# A nanobody on the helical face of a DUF465 protein

The surface this nanobody covers is mostly helical, with hydrophobic side chains set among charged and polar ones and a loop at one edge. It belongs to a DUF465 domain-containing protein from Alphaproteobacteria.

Target sequence: MVAYDEGAEDFYYGGYAMSLEEMIDELKTKHQALEAAIDEQIHRPHPDDIEIASLKKQKLRIKDEIATITNQ

Starting nanobody: QVQLVESGGGLVQAGGSLTLSCVASGRTSSIKSMGWFRQAPGKEREFVAAIGLLLGDTNYADSVKGRFTISRDDAKNTVYLQMNSLKPEETAVYYCAASPRYSIERLAESPDYWGQGTQVTVSS

Structure prediction before any mutation:
């Protein structure tokens, strides 16, 4: 079925043509990686505040991208 | 265990354009950010541009903003520096750099890996 293909063409991501569903799954995987990286930083004896801030910004950007793609 | 190899350097006239490439190899999955630095004769190495490899966020030195563009091709583990409107004072050895940090600010401050450099010469 092509229900998730409404009004959208295949998107390029990582140099490959991808369906919208595949693109959302890739973004969710990146979000999970960022959450794991934040958790690892927070548990260090000397957490890196600049790195944590960057990770949080990137995580927010992914959340916004998913919301845009899914019209939320 | 990470190797960075630059290419694309050469001689170009002032006002011209040049694209540098940096190919990463080895344990590239640990690299989260990449960038470019340059060192002119008799000067300290200075930051030029950085890109985060997860989302493509970028940062540029003020002196190159609007003229240089950093980009990536994740499938080829390659980062590019498109340099437009080149000036003679931008003659330098350009170095690719990389870091396991996601923060491009940390890359700009203290990269972990360096390439061997490629010479760019801008003539009048």
């Amino acid at each position: 079925m092509v229900a998730y293909d409404e009004g959208a063409e295949d998107f390029y991501y990582g140099g490959y043509a991808m369906s919208l569903e595949e693109m959302i799954d890739e973004l969710k995987t990146k979000h999970q990686a960022l959450e794991a990286a934040i958790d690892e930083q927070i548990h260090r004896p000397h957490p890196d505040d600049i790195e944590i801030a960057s990770l949080k910004k990137q995580k927010l950007r992914i959340k916004d991208e998913i919301a845009t793609i899914t019209n939320q | 265990q990470v190797q960075l190899v630059e290419s694309g350097g050469g001689l170009v006239q002032a006002g011209g354009s040049l694209t540098l490439s940096c190919v990463a190899s080895g344990r590239t999955s640990s690299i989260k950010s990449m960038g470019w630095f340059r060192q002119a004769p008799g000067k300290e190495r200075e930051f030029v541009a950085a890109i985060g490899l997860l989302l493509g966020d970028t940062n540029y030195a003020d002196s190159v903003k609007g003229r240089f563009t950093i980009s990536r091709d994740d499938a080829k583990n390659t980062v590019y520096l498109q340099m437009n409107s080149l000036k003679p004072e931008e003659t330098a050895v350009y170095y690719c750099a990389a870091s396991p940090r996601y923060s491009i600010e940390r890359l700009a401050e203290s990269p972990d890996y360096w390439g061997q450099g490629t010479q760019v010469t801008v003539s009048s």

Numbering is sequential along each chain and follows no antibody scheme. In the binder's CDR2 loop, L54 rests on target K30 and L34, and L55 on target Q58, R61 and I62. In CDR3, Y102 lies against target L34, A37 and L55, its neighbours R101 and S103 meet target E51, and R106 pairs with target D48.

Every structure and change in binding described here is a computed prediction, and none has been measured. Each variant carries one or more swaps in the binder and is compared with the incumbent, the best design so far.

## 1. R101Y

From what the model says, R101Y likely diminishes binding. Tyrosine keeps the packing on target E51 and removes a positive charge near target R44, which looks helpful. However, binder Y102 loses contact with target L34 and Q58, and binder S103 stops packing on E51, so the cost may arise next door.

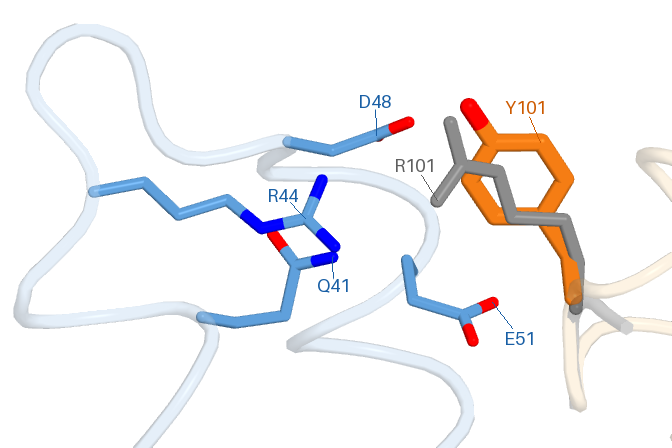
R101Y, with the old side chain gray, the new one orange, and target Q41, R44, D48 and E51 blue. The close-ups each come from a single predicted structure, whose polar contacts are dashed; the text counts only contacts that most of the models share.

## 2. L55H + Y102N + S103D

The L55H + Y102N + S103D variant is predicted to be a far weaker binder than the incumbent, and it has no reliable bound structure. Binder L55 and Y102 both cover hydrophobic target surface, which polar replacements would plausibly cover poorly, but the swaps cannot be judged separately.

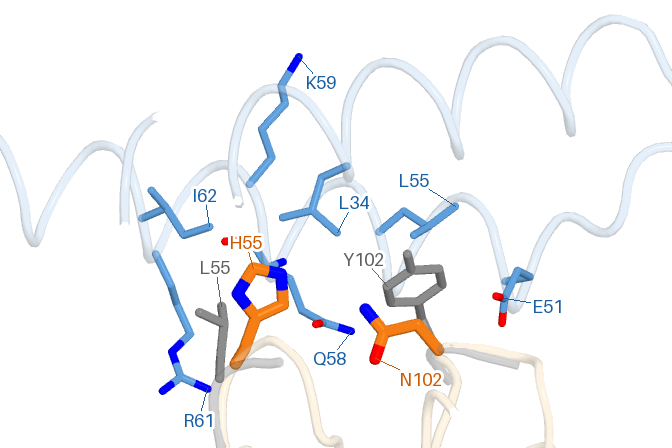
Y102N and L55H laid onto the earlier design's pose, near target L34, E51, L55, Q58 and I62.

## 3. R101F

It seems from the prediction that the R101F variant binds less strongly than the incumbent. Phenylalanine rests on target E51 as arginine does, without the like charge near target R44. The contacts do not explain the loss.

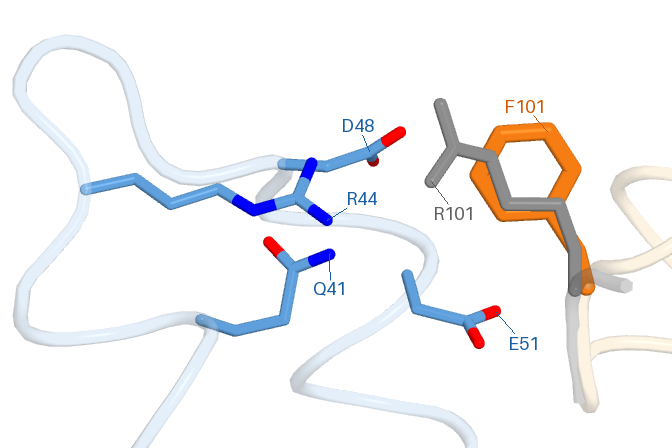
R101F beside target Q41, R44, D48 and E51.

## 4. R101S

If you make R101S, predicted binding goes down. Serine hydrogen-bonds to target E51, and binder E105 gains a salt bridge to target K57. Binder S103, though, loses both its backbone hydrogen bond and its packing with E51, which may outweigh those gains.

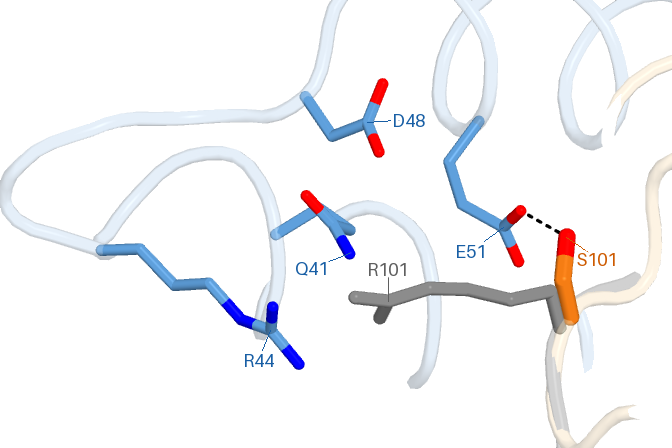
R101S with target Q41, R44, D48 and E51.

## 5. R106Q

According to the model, R106Q likely diminishes binding greatly. Arginine forms a salt bridge with D48 in the target's loop and lies against target I50, whereas the glutamine variant cannot be placed with confidence. This lone swap suggests that arginine's charge, reach or both help anchor CDR3.

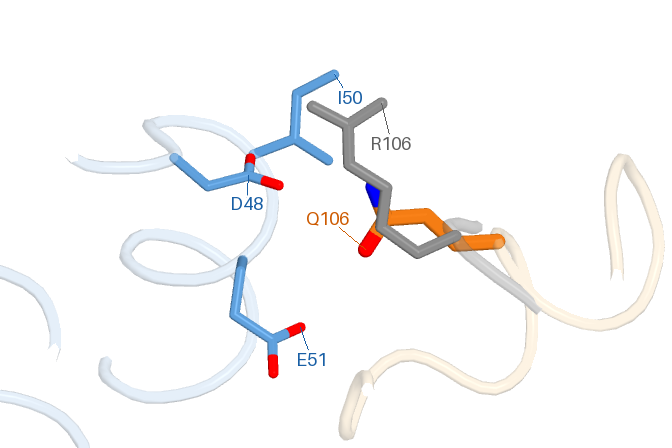
R106Q near target D48, I50 and E51.

## 6. D57A + R101S + S103F

The D57A + R101S + S103F variant is computed to be a much weaker binder than the incumbent, and its position on the target is uncertain. Binder D57 only grazes target Q58 and R61. R101S is already unfavorable alone, and phenylalanine may crowd the spot where binder S103 meets target E51.

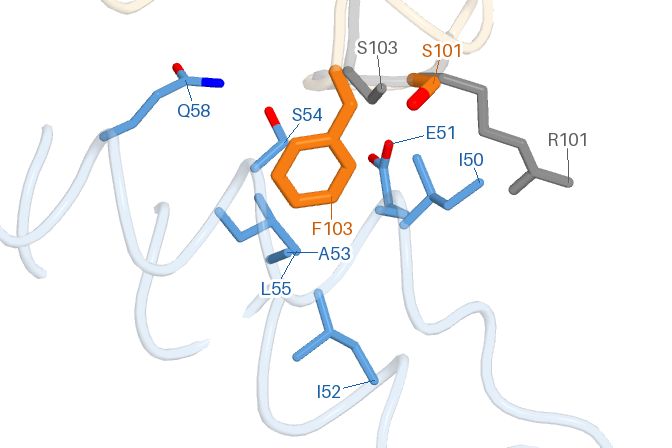
S103F and R101S on the earlier design's pose, with target I50, E51, S54 and Q58.

## 7. L55W + Y102N + S103Q

The L55W + Y102N + S103Q variant seems, as modelled, to bind far less strongly than the incumbent. No dependable complex emerges. The swaps add bulk near target I62 and E51 while removing the ring that covers target L34, A37 and L55, and any of these changes could spoil the fit.

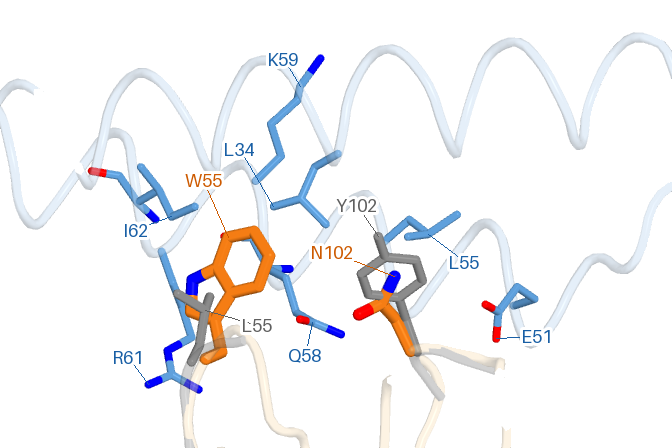
Y102N and L55W overlaid on the earlier design's pose, among target L34, L55, Q58, R61 and I62.

## 8. L54S + D57N + Y102F

Make L54S + D57N + Y102F, and expected binding drops steeply, leaving no trustworthy pose. Serine gives up the hydrophobic side chain that binder L54 lays on target K30 and L34. That is a plausible cause, since the other swaps largely preserve shape, but it is not isolated.

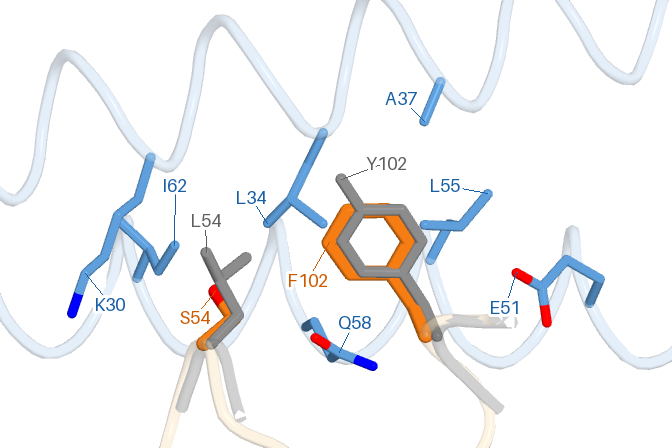
Y102F and L54S with target K30, L34, A37, E51 and L55.

## 9. D57G + Y102N + R106Y

By the model's account, D57G + Y102N + R106Y likely weakens binding severely. The new contacts cannot be established. The variant lacks both the ring on the target's hydrophobic patch and the charge that pairs with target D48, so CDR3 may lose its hold in both places.

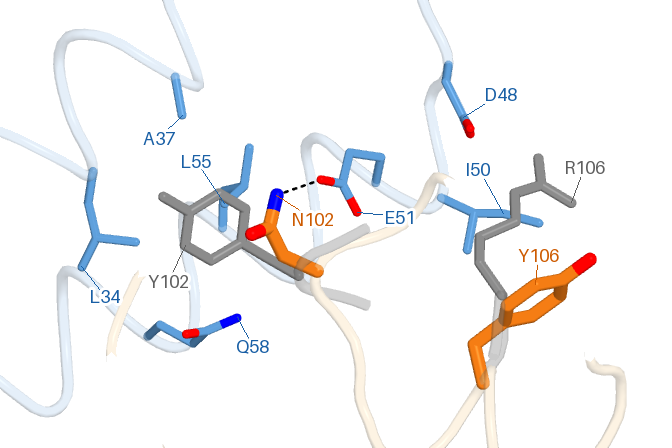
Y102N and R106Y facing target L34, A37, D48, I50 and L55.

## 10. L55T + R101N + Y102K

The L55T + R101N + Y102K variant is predicted to be far weaker than the incumbent, with no settled binding geometry. Lysine would bring a charge to target L34, A37 and L55, and threonine offers target I62 less hydrophobic surface than leucine. Either could contribute. The starting design remains the incumbent.

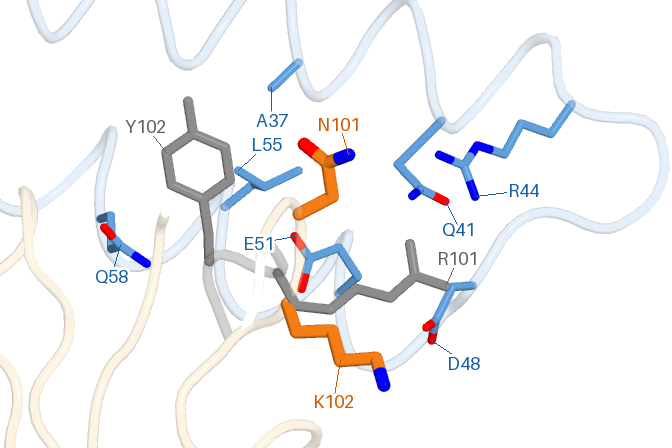
Y102K and R101N placed on the earlier design's pose, near target A37, R44, E51 and L55.

## 11. D57E

It seems from the calculation that the D57E variant binds more strongly than the incumbent. Aspartate only brushes target Q58 and R61, while glutamate hydrogen-bonds to Q58. The charge is unchanged, so the extra methylene probably supplies the reach the carboxylate needs. D57E is carried forward.

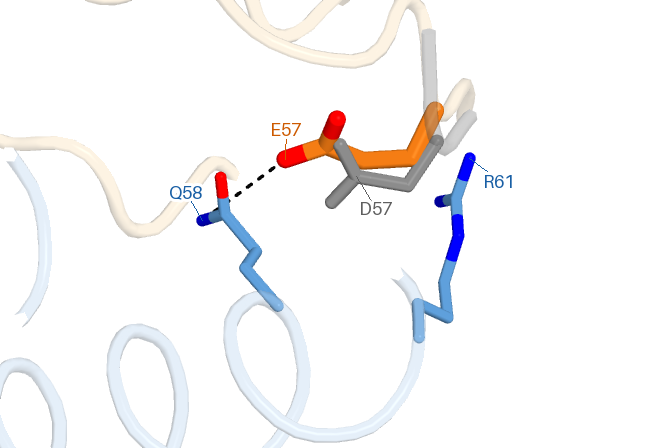
D57E beside target Q58 and R61.

## 12. R101F

If you make R101F in the new incumbent, computed binding goes down. Both side chains lie against target E51. Binder R72 now comes close to the like-charged target K30, a possible penalty, although that would not explain the same swap's loss in variant 3.

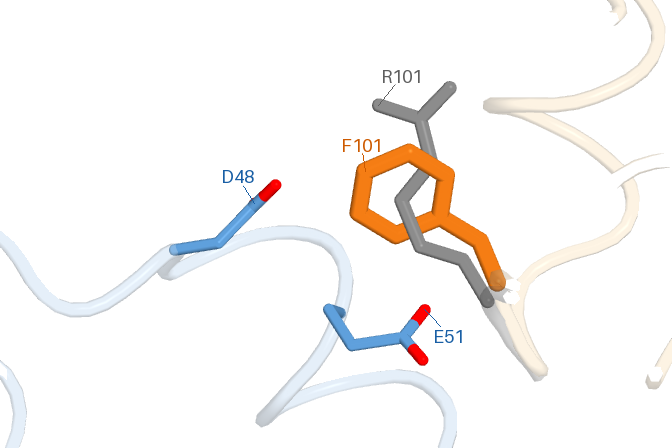
R101F next to target D48 and E51.

## 13. S103N

From what the model says, S103N likely diminishes binding. Asparagine keeps the backbone hydrogen bond to target E51 and shifts its packing to target S54. Binder R106 gains a salt bridge to E51, and binder L55 gains packing on target K30 and L34 but loses it on R61. Binder L54 lets go of K30. These mixed changes offer no single explanation.

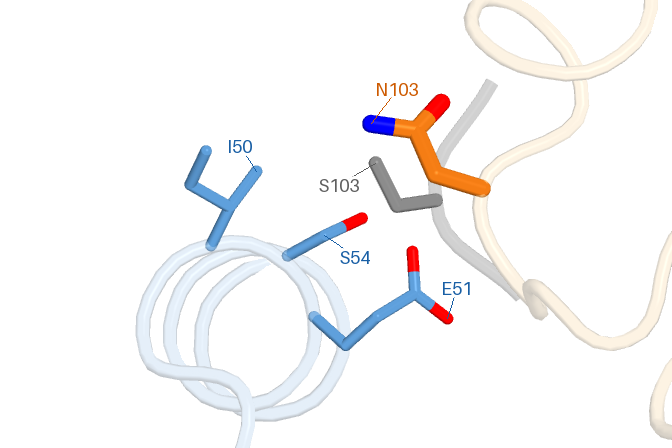
S103N with target I50, E51 and S54.

## 14. S33T + L55I + R101F

The S33T + L55I + R101F variant is predicted to be a stronger binder than the incumbent. Binder I55 keeps target Q58 and I62, leaves R61, and gains packing on K30 and L34 plus a backbone hydrogen bond to K30. Binder L54 trades K30 for target A33. In CDR3, F101 still rests on target E51, Y102 exchanges packing on L34 for E51, and R106 adds a salt bridge to E51. Binder position 33, in CDR1, makes no lasting contact before or after.

Branched isoleucine may seat CDR2 better against the helices, especially as R101F alone is unfavorable. Still, similar shifts accompany a loss in variant 13, and no swap can take sole credit. All three are carried forward.

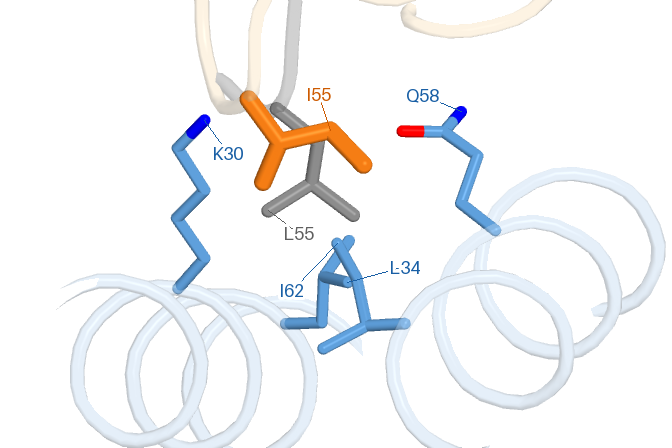
L55I, with the old binder laid onto the new pose, among target K30, L34, Q58 and I62.

## 15. L54H + S103R + R106K

The L54H + S103R + R106K variant appears, in the model, to bind far less strongly than the incumbent, and its placement is unresolved. Histidine would bring polarity to target A33 and L34, and arginine would add bulk beside target E51. Lysine keeps the charge of binder R106 but may not span target D48 and E51 as well.

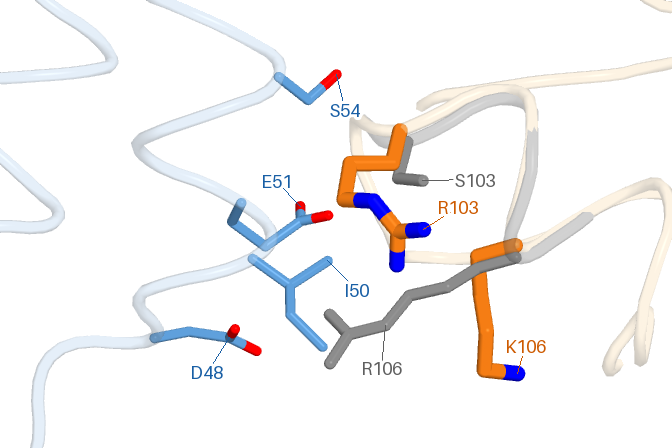
S103R and R106K on the earlier design's pose, with target D48, I50, E51 and S54.

## 16. Y102F + S103D + E109T

If you make Y102F + S103D + E109T, predicted binding goes up. Binder F102 keeps the packing on target A37, E51 and L55 and the backbone hydrogen bond to E51, so tyrosine's hydroxyl looks dispensable. Binder D103 retains its own backbone bond to E51 and adds contact with target S54. Binder position 109 has no persistent contact either way.

The source of the gain is not isolated, but this result points to other swaps as the likelier trouble in variants 2 and 8. All three swaps join the incumbent.

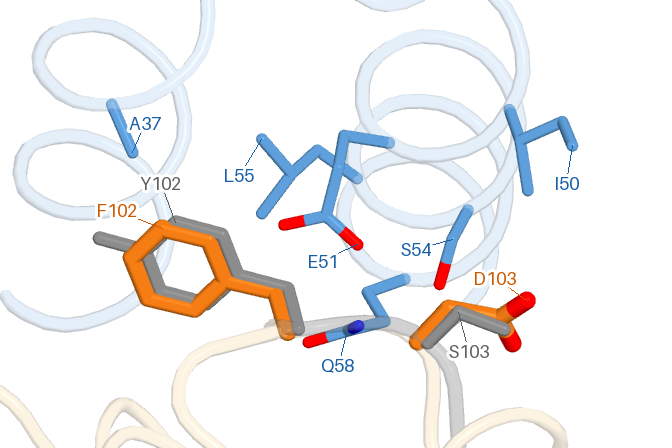
Y102F and S103D against target A37, E51, S54 and L55.

## 17. L54G + I55F + D103Y

The model indicates that L54G + I55F + D103Y likely diminishes binding sharply, and it yields no convincing complex. Glycine removes the side chain covering target A33 and L34. The new rings may also be too large for the sites near target I62 and S54.

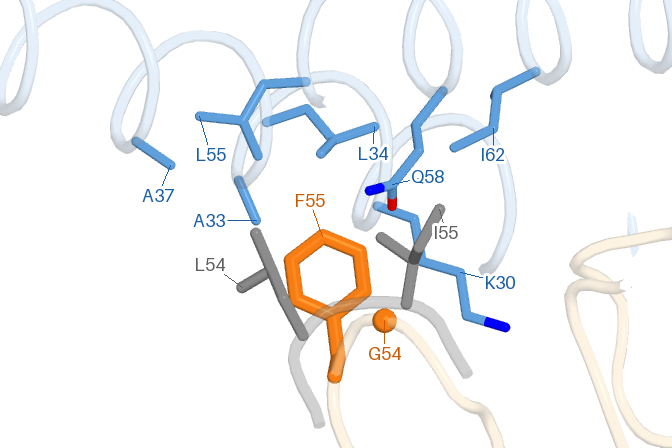
I55F and L54G near target K30, A33, L34 and I62.

## 18. I55S

The I55S variant is expected to be a far weaker binder than the incumbent. Isoleucine lies against target K30, L34 and I62, and with serine the binder has no reliable placement. Since nothing else is swapped, the loss of hydrophobic bulk here is the natural inference.

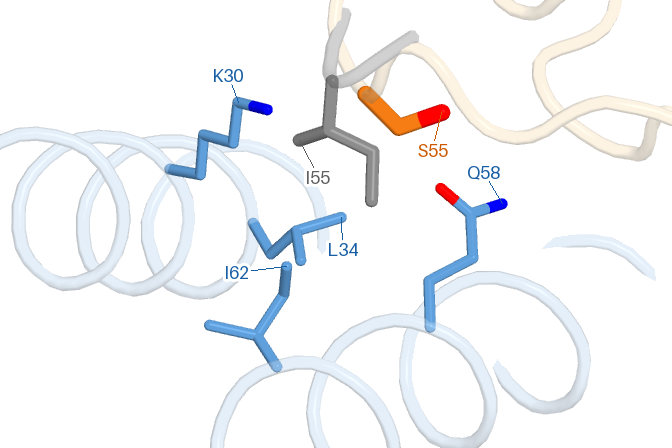
I55S laid onto the earlier design's pose, beside target K30, L34, Q58 and I62.

## 19. L54I + E57A + F101I

It seems from the prediction that the L54I + E57A + F101I variant binds much less strongly than the incumbent. Its contacts are uncertain. Alanine cannot make glutamate's side-chain hydrogen bond to target Q58, and the isoleucines change the shapes offered to target A33, L34 and E51. The incumbent stays.

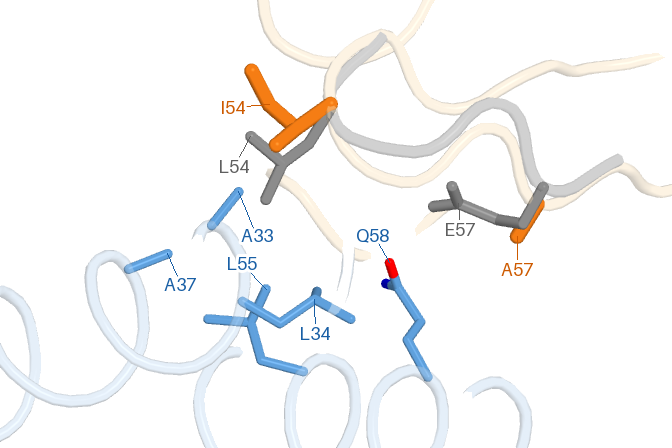
L54I and E57A on the earlier design's pose, with target A33, L34 and Q58.

## What this target wants from a binder

The best design is variant 16, which carries S33T + L55I + D57E + R101F + Y102F + S103D + E109T. It is predicted to bind far more strongly than the start, with a confidently modelled interface.

Final nanobody: QVQLVESGGGLVQAGGSLTLSCVASGRTSSIKTMGWFRQAPGKEREFVAAIGLLIGETNYADSVKGRFTISRDDAKNTVYLQMNSLKPEETAVYYCAASPFFDIERLATSPDYWGQGTQVTVSS

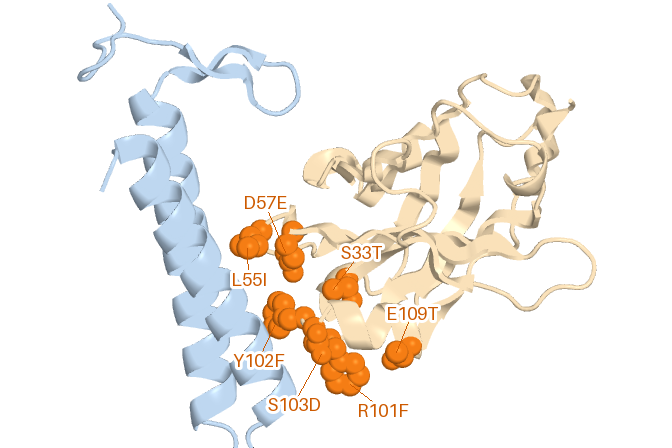
The whole final complex, with the target pale blue, the binder pale orange, and side chains that differ from the start as orange spheres.

In CDR2, the predictions favor aliphatic side chains on the helical surface: leucine at 54 over target A33 and L34, and isoleucine at 55 against target K30, L34 and I62. At binder 57 they favor glutamate, which is long enough to hydrogen-bond to target Q58.

In CDR3, they favor an aromatic ring at 102 over target A37, E51 and L55, and arginine at 106 to bridge target D48 and E51 while resting on I50. Binder 103 keeps a backbone hydrogen bond to E51 with serine or aspartate, though the similarly sized asparagine is disfavored. Phenylalanine at binder 101 lies on E51, but is favored only in company with other swaps.

The clearest things to avoid are serine at binder 55 and glutamine at 106, each of which alone causes a large predicted loss. Polar, nonaromatic residues at 102, bulky ones at 103 and replacements for binder L54 also fare poorly, though that evidence comes only from combined swaps.